# Side-chain replacements in a nanobody against a DUF3791 protein

The target is a DUF3791 domain-containing protein from Selenobaculum gbiensis, and the sequence used may cover only one domain of it. The binder is a nanobody (VHH). All structures and outcomes described here are model predictions, and none has been measured.

Target sequence: MADMMDIMKISHHKAQKLMQRWIQRKFIPRQCFYYRYQGMFIGIDNTEGECFVENFKDLRTCLDWCHGIFEISELDEYKRQYRLGDDSIA

Starting nanobody: QVQLQESGGGLVQPGGSLRLSCAASGTIDDSVQMGWYRQAPGKERELVASIFIFGFTVYAESVEGRFTISRDNVKNTLYLQMNSLKPEDTAMYYCRDRTSGSWGQGTQVTVSS

The two are predicted to dock like this:
Amino acid sequence: MADMMDIMKISHHKAQKLMQRWIQRKFIPRQCFYYRYQGMFIGIDNTEGECFVENFKDLRTCLDWCHGIFEISELDEYKRQYRLGDDSIA
Amino acid sequence: QVQLQESGGGLVQPGGSLRLSCAASGTIDDSVQMGWYRQAPGKERELVASIFIFGFTVYAESVEGRFTISRDNVKNTLYLQMNSLKPEDTAMYYCRDRTSGSWGQGTQVTVSS
């Protein structure tokens, strides 16, 4: 997993240019990025040079994914633990 | 464990068109990242087109303006429309589910006079 501190907020337009540069094998920083689009938070994980993209309903989940707190296959389990914690606080 | 099956390859003259299809055994809706790759003899496999969430598409420089990736969520099928084909487009073409990492078996495209 990459450096947890390297997540950059970018615009939707910049995200499109970033992904186009990526497929053309141009330089892209080895870090995560996020942007907002259509009411969602979209993460771009380029820590290994693959530009994986996932969308989330809330920023906290998006940033946790970018930080490697969970893999996308574990999202339901992560959400269950998150909701249990919220219930305990409330 | 999505299974992918490519079809639509063949022999075509320069300047011709082909449409490749990739049928998926599981859901490949707007949340799944898909890509088309190709491999010519003696060369590494290269990504030529990818479709991201919300239908955003990107293309390698060598095919931009000539190829179009698209997805039919009802049929669970990914497409690659290839226009203005050149001899250098000759390769085995592979569909990939970039989310799961699954690969298809490939379909051959040969552009020759």

Residues are numbered sequentially along each chain, not by an antibody numbering scheme. The site on the target combines a helical surface, including Q16, M19, Q20, W22, I23 and Q24, with strand residues such as Y37, M40, I42, V53 and N55 and the loop around E50.

In the starting design, the binder's CDR2 lies across both helix and strands. Framework residues L47, E61 and E64 add contacts with the helix, while Q33 in CDR1 and R98 in CDR3 form hydrogen bonds to the target's backbone. Each candidate is built from the best design so far and compared with it.

## V58L

With V58L, predicted binding deteriorates sharply relative to the starting design. The binder's V58, in CDR2, packs against target M19, Q20 and I23, whereas the leucine variant cannot be placed with confidence. Leucine is also hydrophobic but reaches farther, which suggests limited room against the helix. V58 is kept.

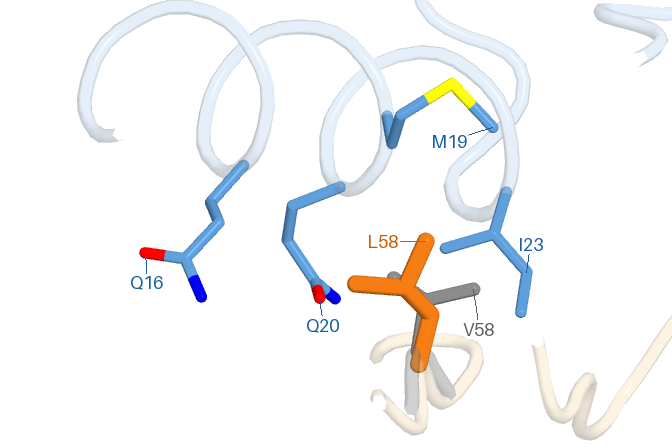
V58L beside target Q16, M19, Q20 and I23, with the old side chain in gray, the new one in orange and target residues in blue. In every panel, a dashed line is a polar contact in that particular model; the discussion ignores those that don't recur across predictions.

## R98Y

The computed verdict on R98Y is strongly detrimental. The binder's R98 rests on target W22, forms a salt bridge with E50 and donates a hydrogen bond to the E50 backbone. No reliable complex emerges with tyrosine, which may reflect the loss of a positive, flexible side chain able to serve all three roles. Arginine stays.

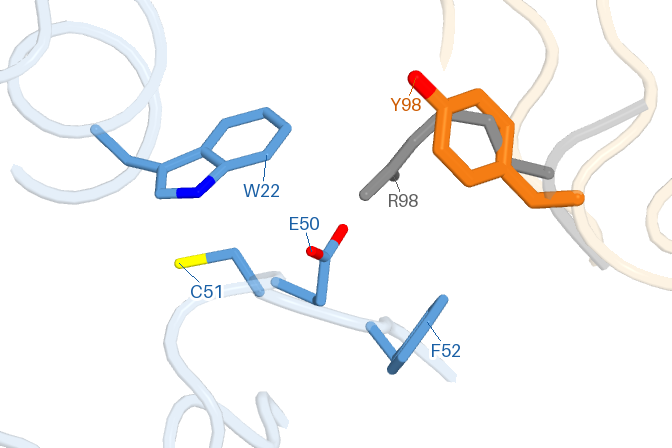
R98Y laid onto the earlier design's pose, near target W22, E50, C51 and F52.

## F56L, T57H, V58M and Y59F

Together, F56L, T57H, V58M and Y59F send predicted binding far down. In the binder's original CDR2, F56 packs on target Q16 and M19, T57 grazes Q20, V58 sits against the helix and the backbone of Y59 bonds to Q20. The variant's position on the target is uncertain. A longer side chain at 58 is a possible cause, but the four effects cannot be separated, and none of the replacements is kept.

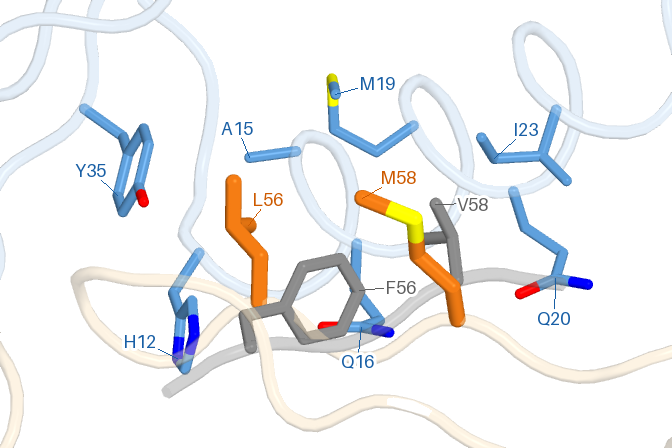
F56L and V58M from this candidate, with target residues including Q16, M19, Q20 and I23.

## V58A

The V58A form is expected to grip the target less tightly. Alanine still touches target Q20 and I23 but no longer reaches M19. Elsewhere, the binder's Y59 gains a backbone hydrogen bond to target Q24, and its E61 a salt bridge with K26. These gains apparently do not make up for the lost hydrophobic packing, so valine is retained.

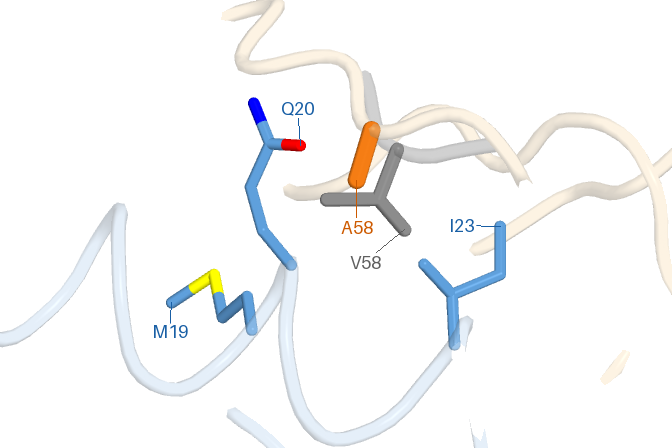
V58A with target M19, Q20 and I23.

## Q33R, T57F, V58M and Y59T

The variant carrying Q33R, T57F, V58M and Y59T shows much poorer predicted binding. It replaces the binder's Q33, which bonds to the backbone of target V53, along with three CDR2 residues facing the helix around Q20. No dependable binding geometry results. Position 58 is again lengthened, though any of the replacements could contribute. The starting design remains the best so far.

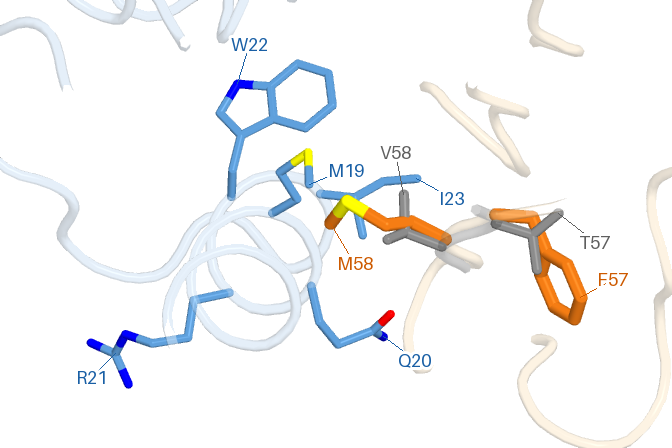
V58M and T57F laid onto the earlier design's pose, near target M19, Q20, W22 and I23.

## I53P, F56L, T57S and Y59W

With I53P, F56L, T57S and Y59W, modelled binding deteriorates. The binder's I53 packs on target I42, V53 and N55, while proline keeps only V53 of these and adds a backbone hydrogen bond to Y35. Leucine at 56 touches H12, A15, Q16 and Y35 but gives up M19. The backbone of S57 bonds to Q16, and W59 adds packing on Q20 to the existing backbone bond.

The binder's F54 also gains target N55, and its E64 loses the hydrogen bond to Q24. With gains and losses so mixed, the contacts do not identify a cause. The set is discarded.

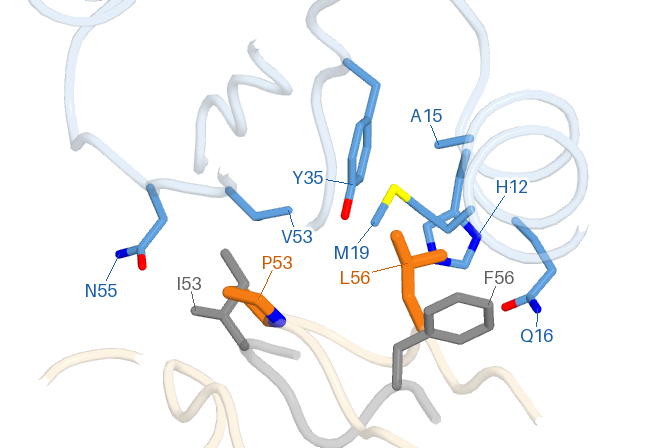
F56L and I53P with target residues including A15, Q16, M19, Y35 and V53.

## F52M

F52M is computed to be strongly detrimental. The binder's F52, in CDR2, bridges helix and strand by touching target M19, W22 and V53. The methionine variant has no well-defined placement, so there are no new contacts to explain why this flexible hydrophobic side chain fares so poorly. It is not adopted.

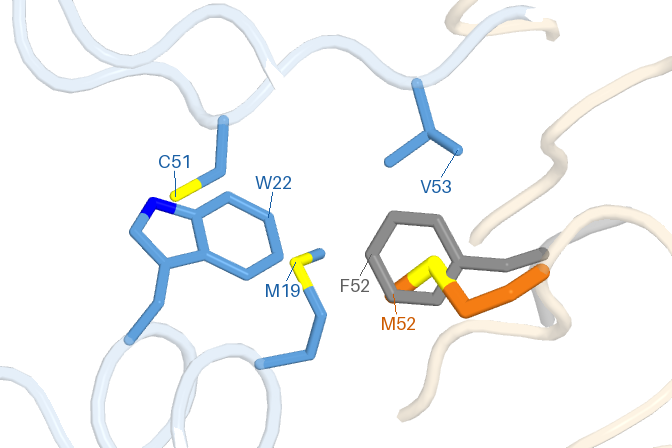
F52M with target M19, W22, C51 and V53.

## I53P

I53P on its own raises predicted binding. Proline retains the contact with target V53 and drops those that isoleucine makes with I42 and N55. Two hydrogen bonds appear elsewhere, from the backbone of binder Y59 to target Q24 and from binder R98 to the backbone of target C51. Proline restricts the backbone and may hold CDR2 in a shape that seats its neighbours better, a benefit presumably outweighed in the earlier combination. This candidate becomes the best design so far, and P53 is carried forward.

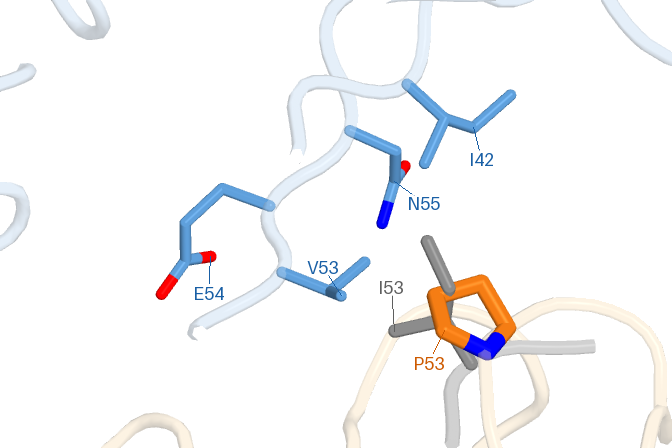
I53P with target I42, V53, E54 and N55.

## F56I

The F56I form is predicted to hold the target about as tightly as the best design so far. Isoleucine keeps the ring's contacts with target Q16 and M19 and adds H12 and A15. The backbone of binder T57 gains a bond to Q16, while binder F54 loses its contact with Q38. An aromatic ring therefore seems unnecessary at 56, but with no clear gain the replacement is set aside.

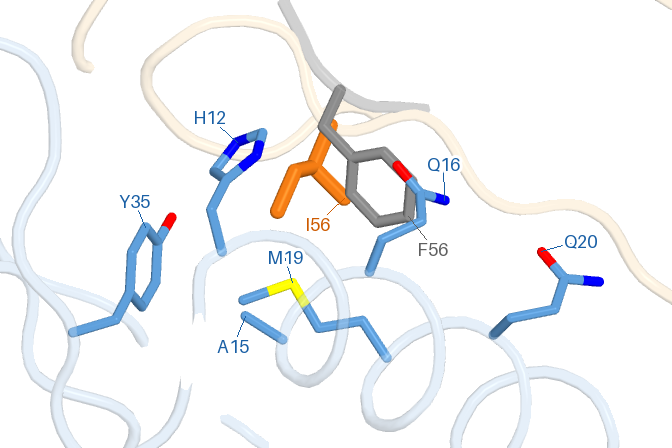
F56I with target residues including H12, A15, Q16 and M19.

## F52Y

The F52Y variant shows far poorer modelled binding. Tyrosine still packs on target M19 and V53 but not W22. Binder F56 gains H12 and A15, yet three other binder residues lose contacts: P53 with target V53, F54 with Q38 and R98 with W22. The added hydroxyl may fit badly in this largely nonpolar spot and displace the surrounding residues. The design is left unchanged.

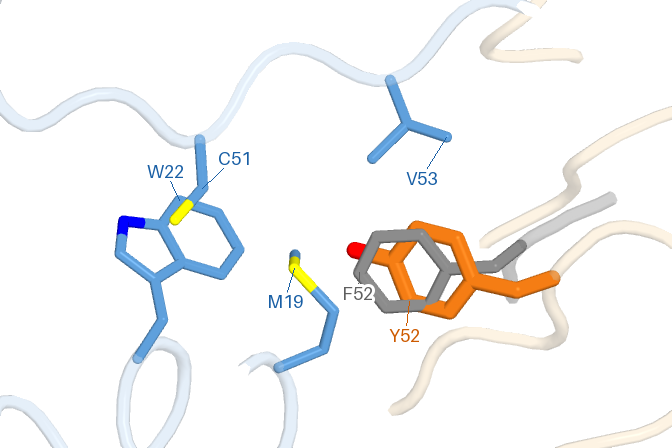
F52Y with target M19, W22, C51 and V53.

## S31R

With S31R, predicted binding holds steady. The binder's S31, in CDR1, only brushes target N55, whereas arginine packs against it and forms hydrogen bonds through both backbone and side chain. The extra contacts bring no evident advantage, perhaps because ordering a long, well-hydrated side chain offsets them. S31R is not carried forward.

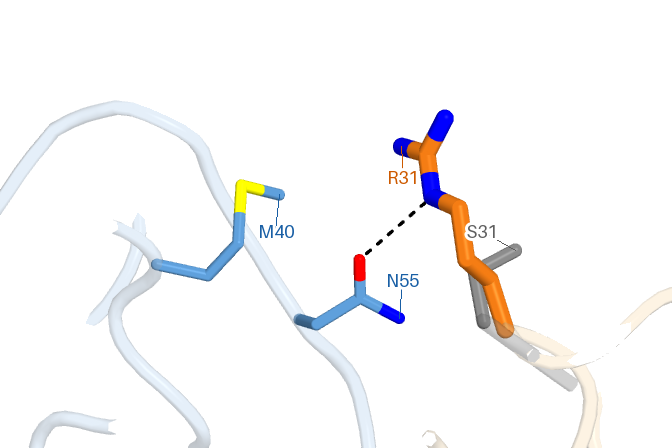
S31R with target M40 and N55.

## F52P, P53Y, Y59F and T99S

The combination of F52P, P53Y, Y59F and T99S is predicted to be highly unfavorable. It changes two binder residues that pack on target V53, another whose backbone bonds to Q24, and T99 in CDR3, which lightly touches V53, E54 and I72. The resulting complex is too uncertain to interpret. Shifting the proline by one position could distort CDR2, although this candidate does not isolate that effect. The I53P design stands.

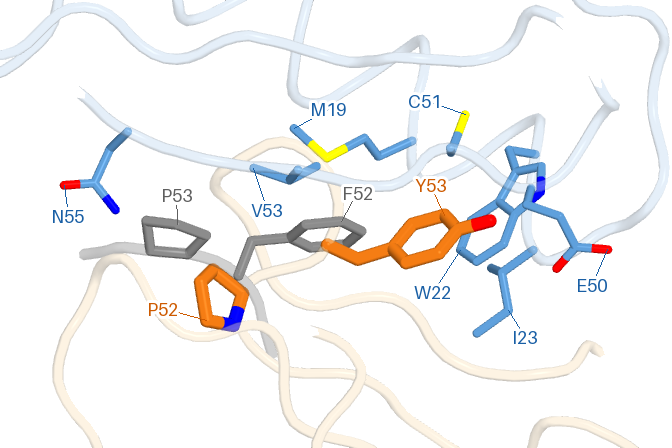
F52P and P53Y laid onto the earlier design's pose, with target residues including M19, W22, V53 and N55.

## F56L

F56L leaves computed binding essentially flat. Leucine preserves packing on target Q16 and M19 and adds A15, and the backbone of binder T57 bonds to Q16. Binder F54 loses target Q38, and binder R98 loses the target's F52. As with isoleucine, the helix appears to accept an aliphatic side chain here without rewarding it. The replacement is not kept.

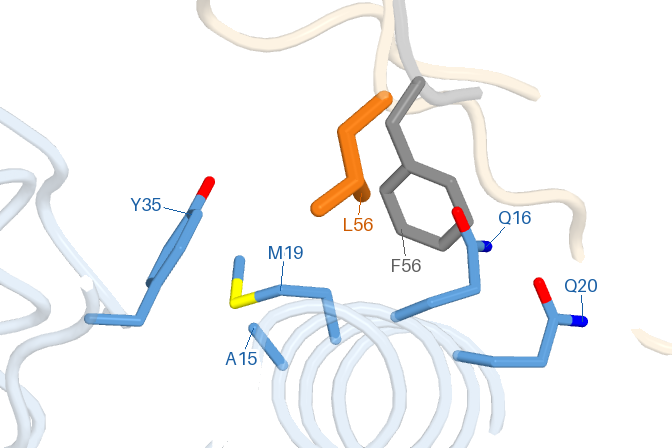
F56L with target residues including A15, Q16 and M19.

## P53R, F54L, F56Y and V58L

The form with P53R, F54L, F56Y and V58L is expected to grip much less tightly. It binds in a different pose. Arginine at 53 trades packing on target V53 for a salt bridge with E54 and hydrogen bonds with N55. Binder F54 covers target Y37, Q38, M40 and I42, but leucine reaches only M40 and K57.

Tyrosine at 56 leaves the helix to bond with target Y35 and pack on Y37, I42 and N55, while L58 keeps only M19. The new polar contacts seem a poor exchange for the original packing. V58L is damaging alone, but the shares of the others are unknown, and all four are dropped.

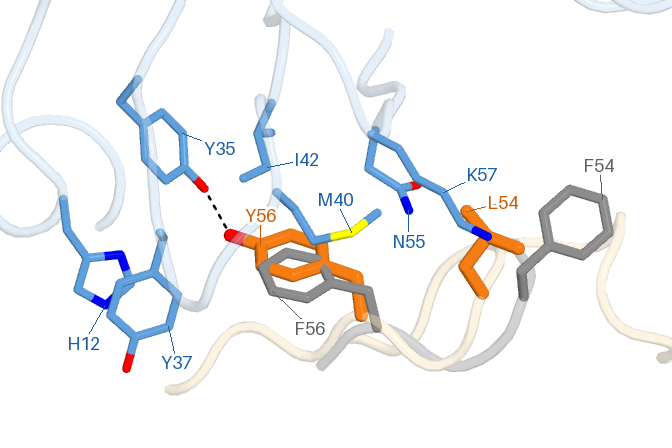
F54L and F56Y, with the old binder laid onto the new pose, near target Y35, Y37, M40, I42, N55 and K57.

## R98Y on the I53P design

In this background, R98Y again shows much poorer predicted binding. The binder's R98 here packs on the target's W22 and F52 and bonds to the backbones of E50 and C51. With tyrosine, the nanobody finds no convincing position. Since the E50 salt bridge is not among arginine's contacts in this design, its reach and its several hydrogen-bond donors may matter as much as its charge. R98 stays.

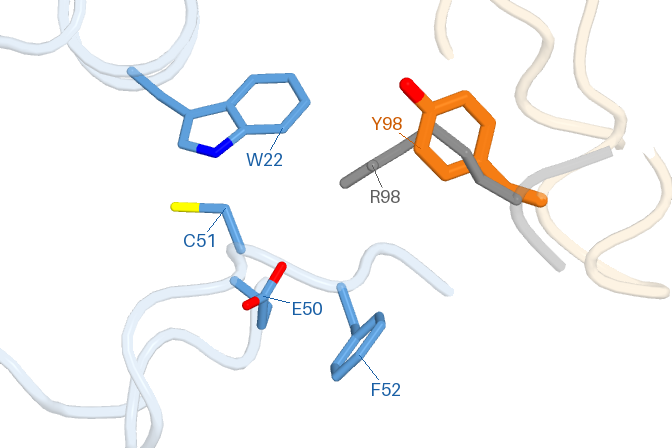
R98Y with target W22, E50, C51 and F52.

## S31N, F52A, G55D and F56I

With S31N, F52A, G55D and F56I, predicted binding improves over the best design so far. Asparagine at 31 turns a glancing contact with target N55 into packing and a hydrogen bond. Alanine at 52 keeps V53 but gives up M19 and W22. Binder position 55 has no stable target contact as either glycine or aspartate.

Isoleucine at 56 adds target A15 to Q16 and M19, and the backbone of binder T57 bonds to Q16. Binder R98 loses its bond to the C51 backbone. F56I alone is neutral, so the gain probably involves the other replacements, but none can be credited individually. The ring at 52 is evidently dispensable in this setting, even though methionine and tyrosine are poor substitutes. All four replacements are carried forward.

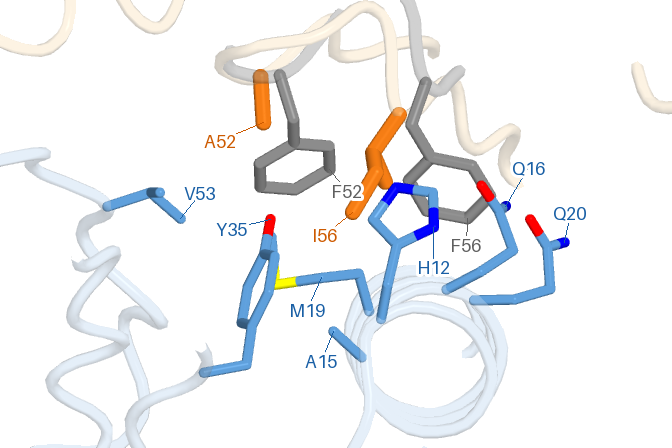
F56I and F52A with target residues including A15, Q16, M19 and V53.

## V58Q

The computed effect of V58Q is severely detrimental. The binder's valine packs on target M19, Q20 and I23, and the glutamine variant yields no trustworthy arrangement. Glutamine is both longer and more polar, which probably suits this close, largely hydrophobic contact poorly. V58 is retained.

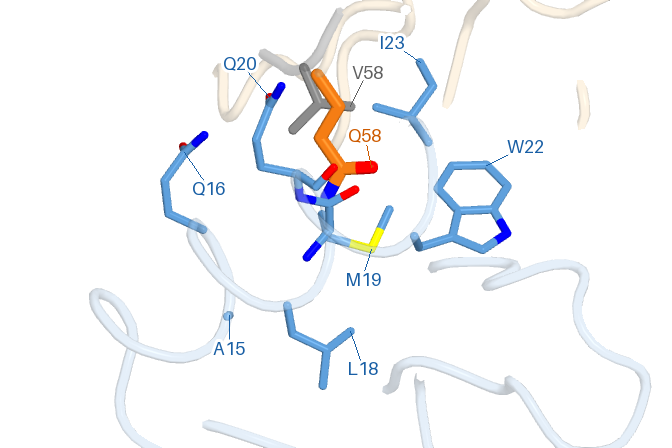
V58Q laid onto the earlier design's pose, with target residues including M19, Q20, W22 and I23.

## The resulting design

The best design overall carries S31N, F52A, I53P, G55D and F56I. It is predicted to bind far better than the starting nanobody, and its interface is modelled with confidence.

Final nanobody: QVQLQESGGGLVQPGGSLRLSCAASGTIDDNVQMGWYRQAPGKERELVASIAPFDITVYAESVEGRFTISRDNVKNTLYLQMNSLKPEDTAMYYCRDRTSGSWGQGTQVTVSS

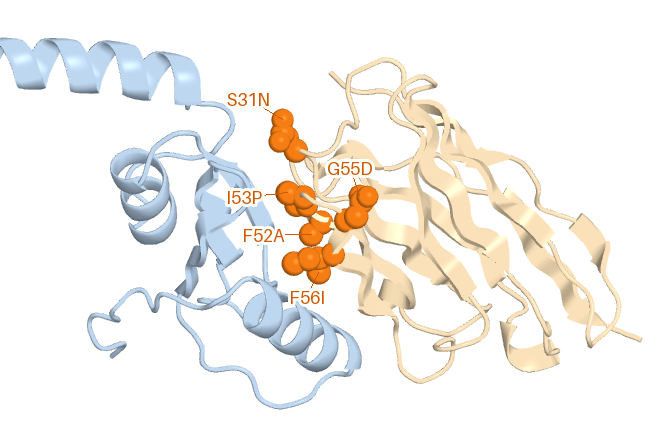
The whole final complex, with the target in pale blue, the binder in pale orange and side chains that differ from the start as orange spheres.

## What the predictions favor at this site

Against the target helix, the predictions favor a compact, branched hydrophobic residue at binder position 58. Valine covers M19, Q20 and I23, alanine falls short, and every candidate with a longer side chain there fares far worse. Position 56 is more tolerant, accepting phenylalanine, isoleucine or leucine against Q16 and M19. Backbone hydrogen bonds from binder T57 and Y59 to Q16, Q20 and Q24 accompany this packing, as do framework contacts from L47, E61 and E64.

Against the strands, proline at binder position 53 is the only replacement predicted to help on its own. Binder F54 supplies a broad ring contact with target Y37, Q38, M40 and I42, though it is never varied alone. Binder position 52 accommodates phenylalanine, or alanine within the final combination, while methionine and tyrosine are best avoided.

Among the polar contacts, the predictions favor arginine over tyrosine at binder position 98, where it lies on target W22 and bonds to the E50 backbone. Binder N31, Q33 and T99 add hydrogen bonds to target N55, the C51 and V53 backbones, and E54, respectively, although their separate contributions are unknown. Extra contacts alone do not ensure a predicted gain, and the favored designs keep the original pose, with CDR2 fitted across both helix and strands.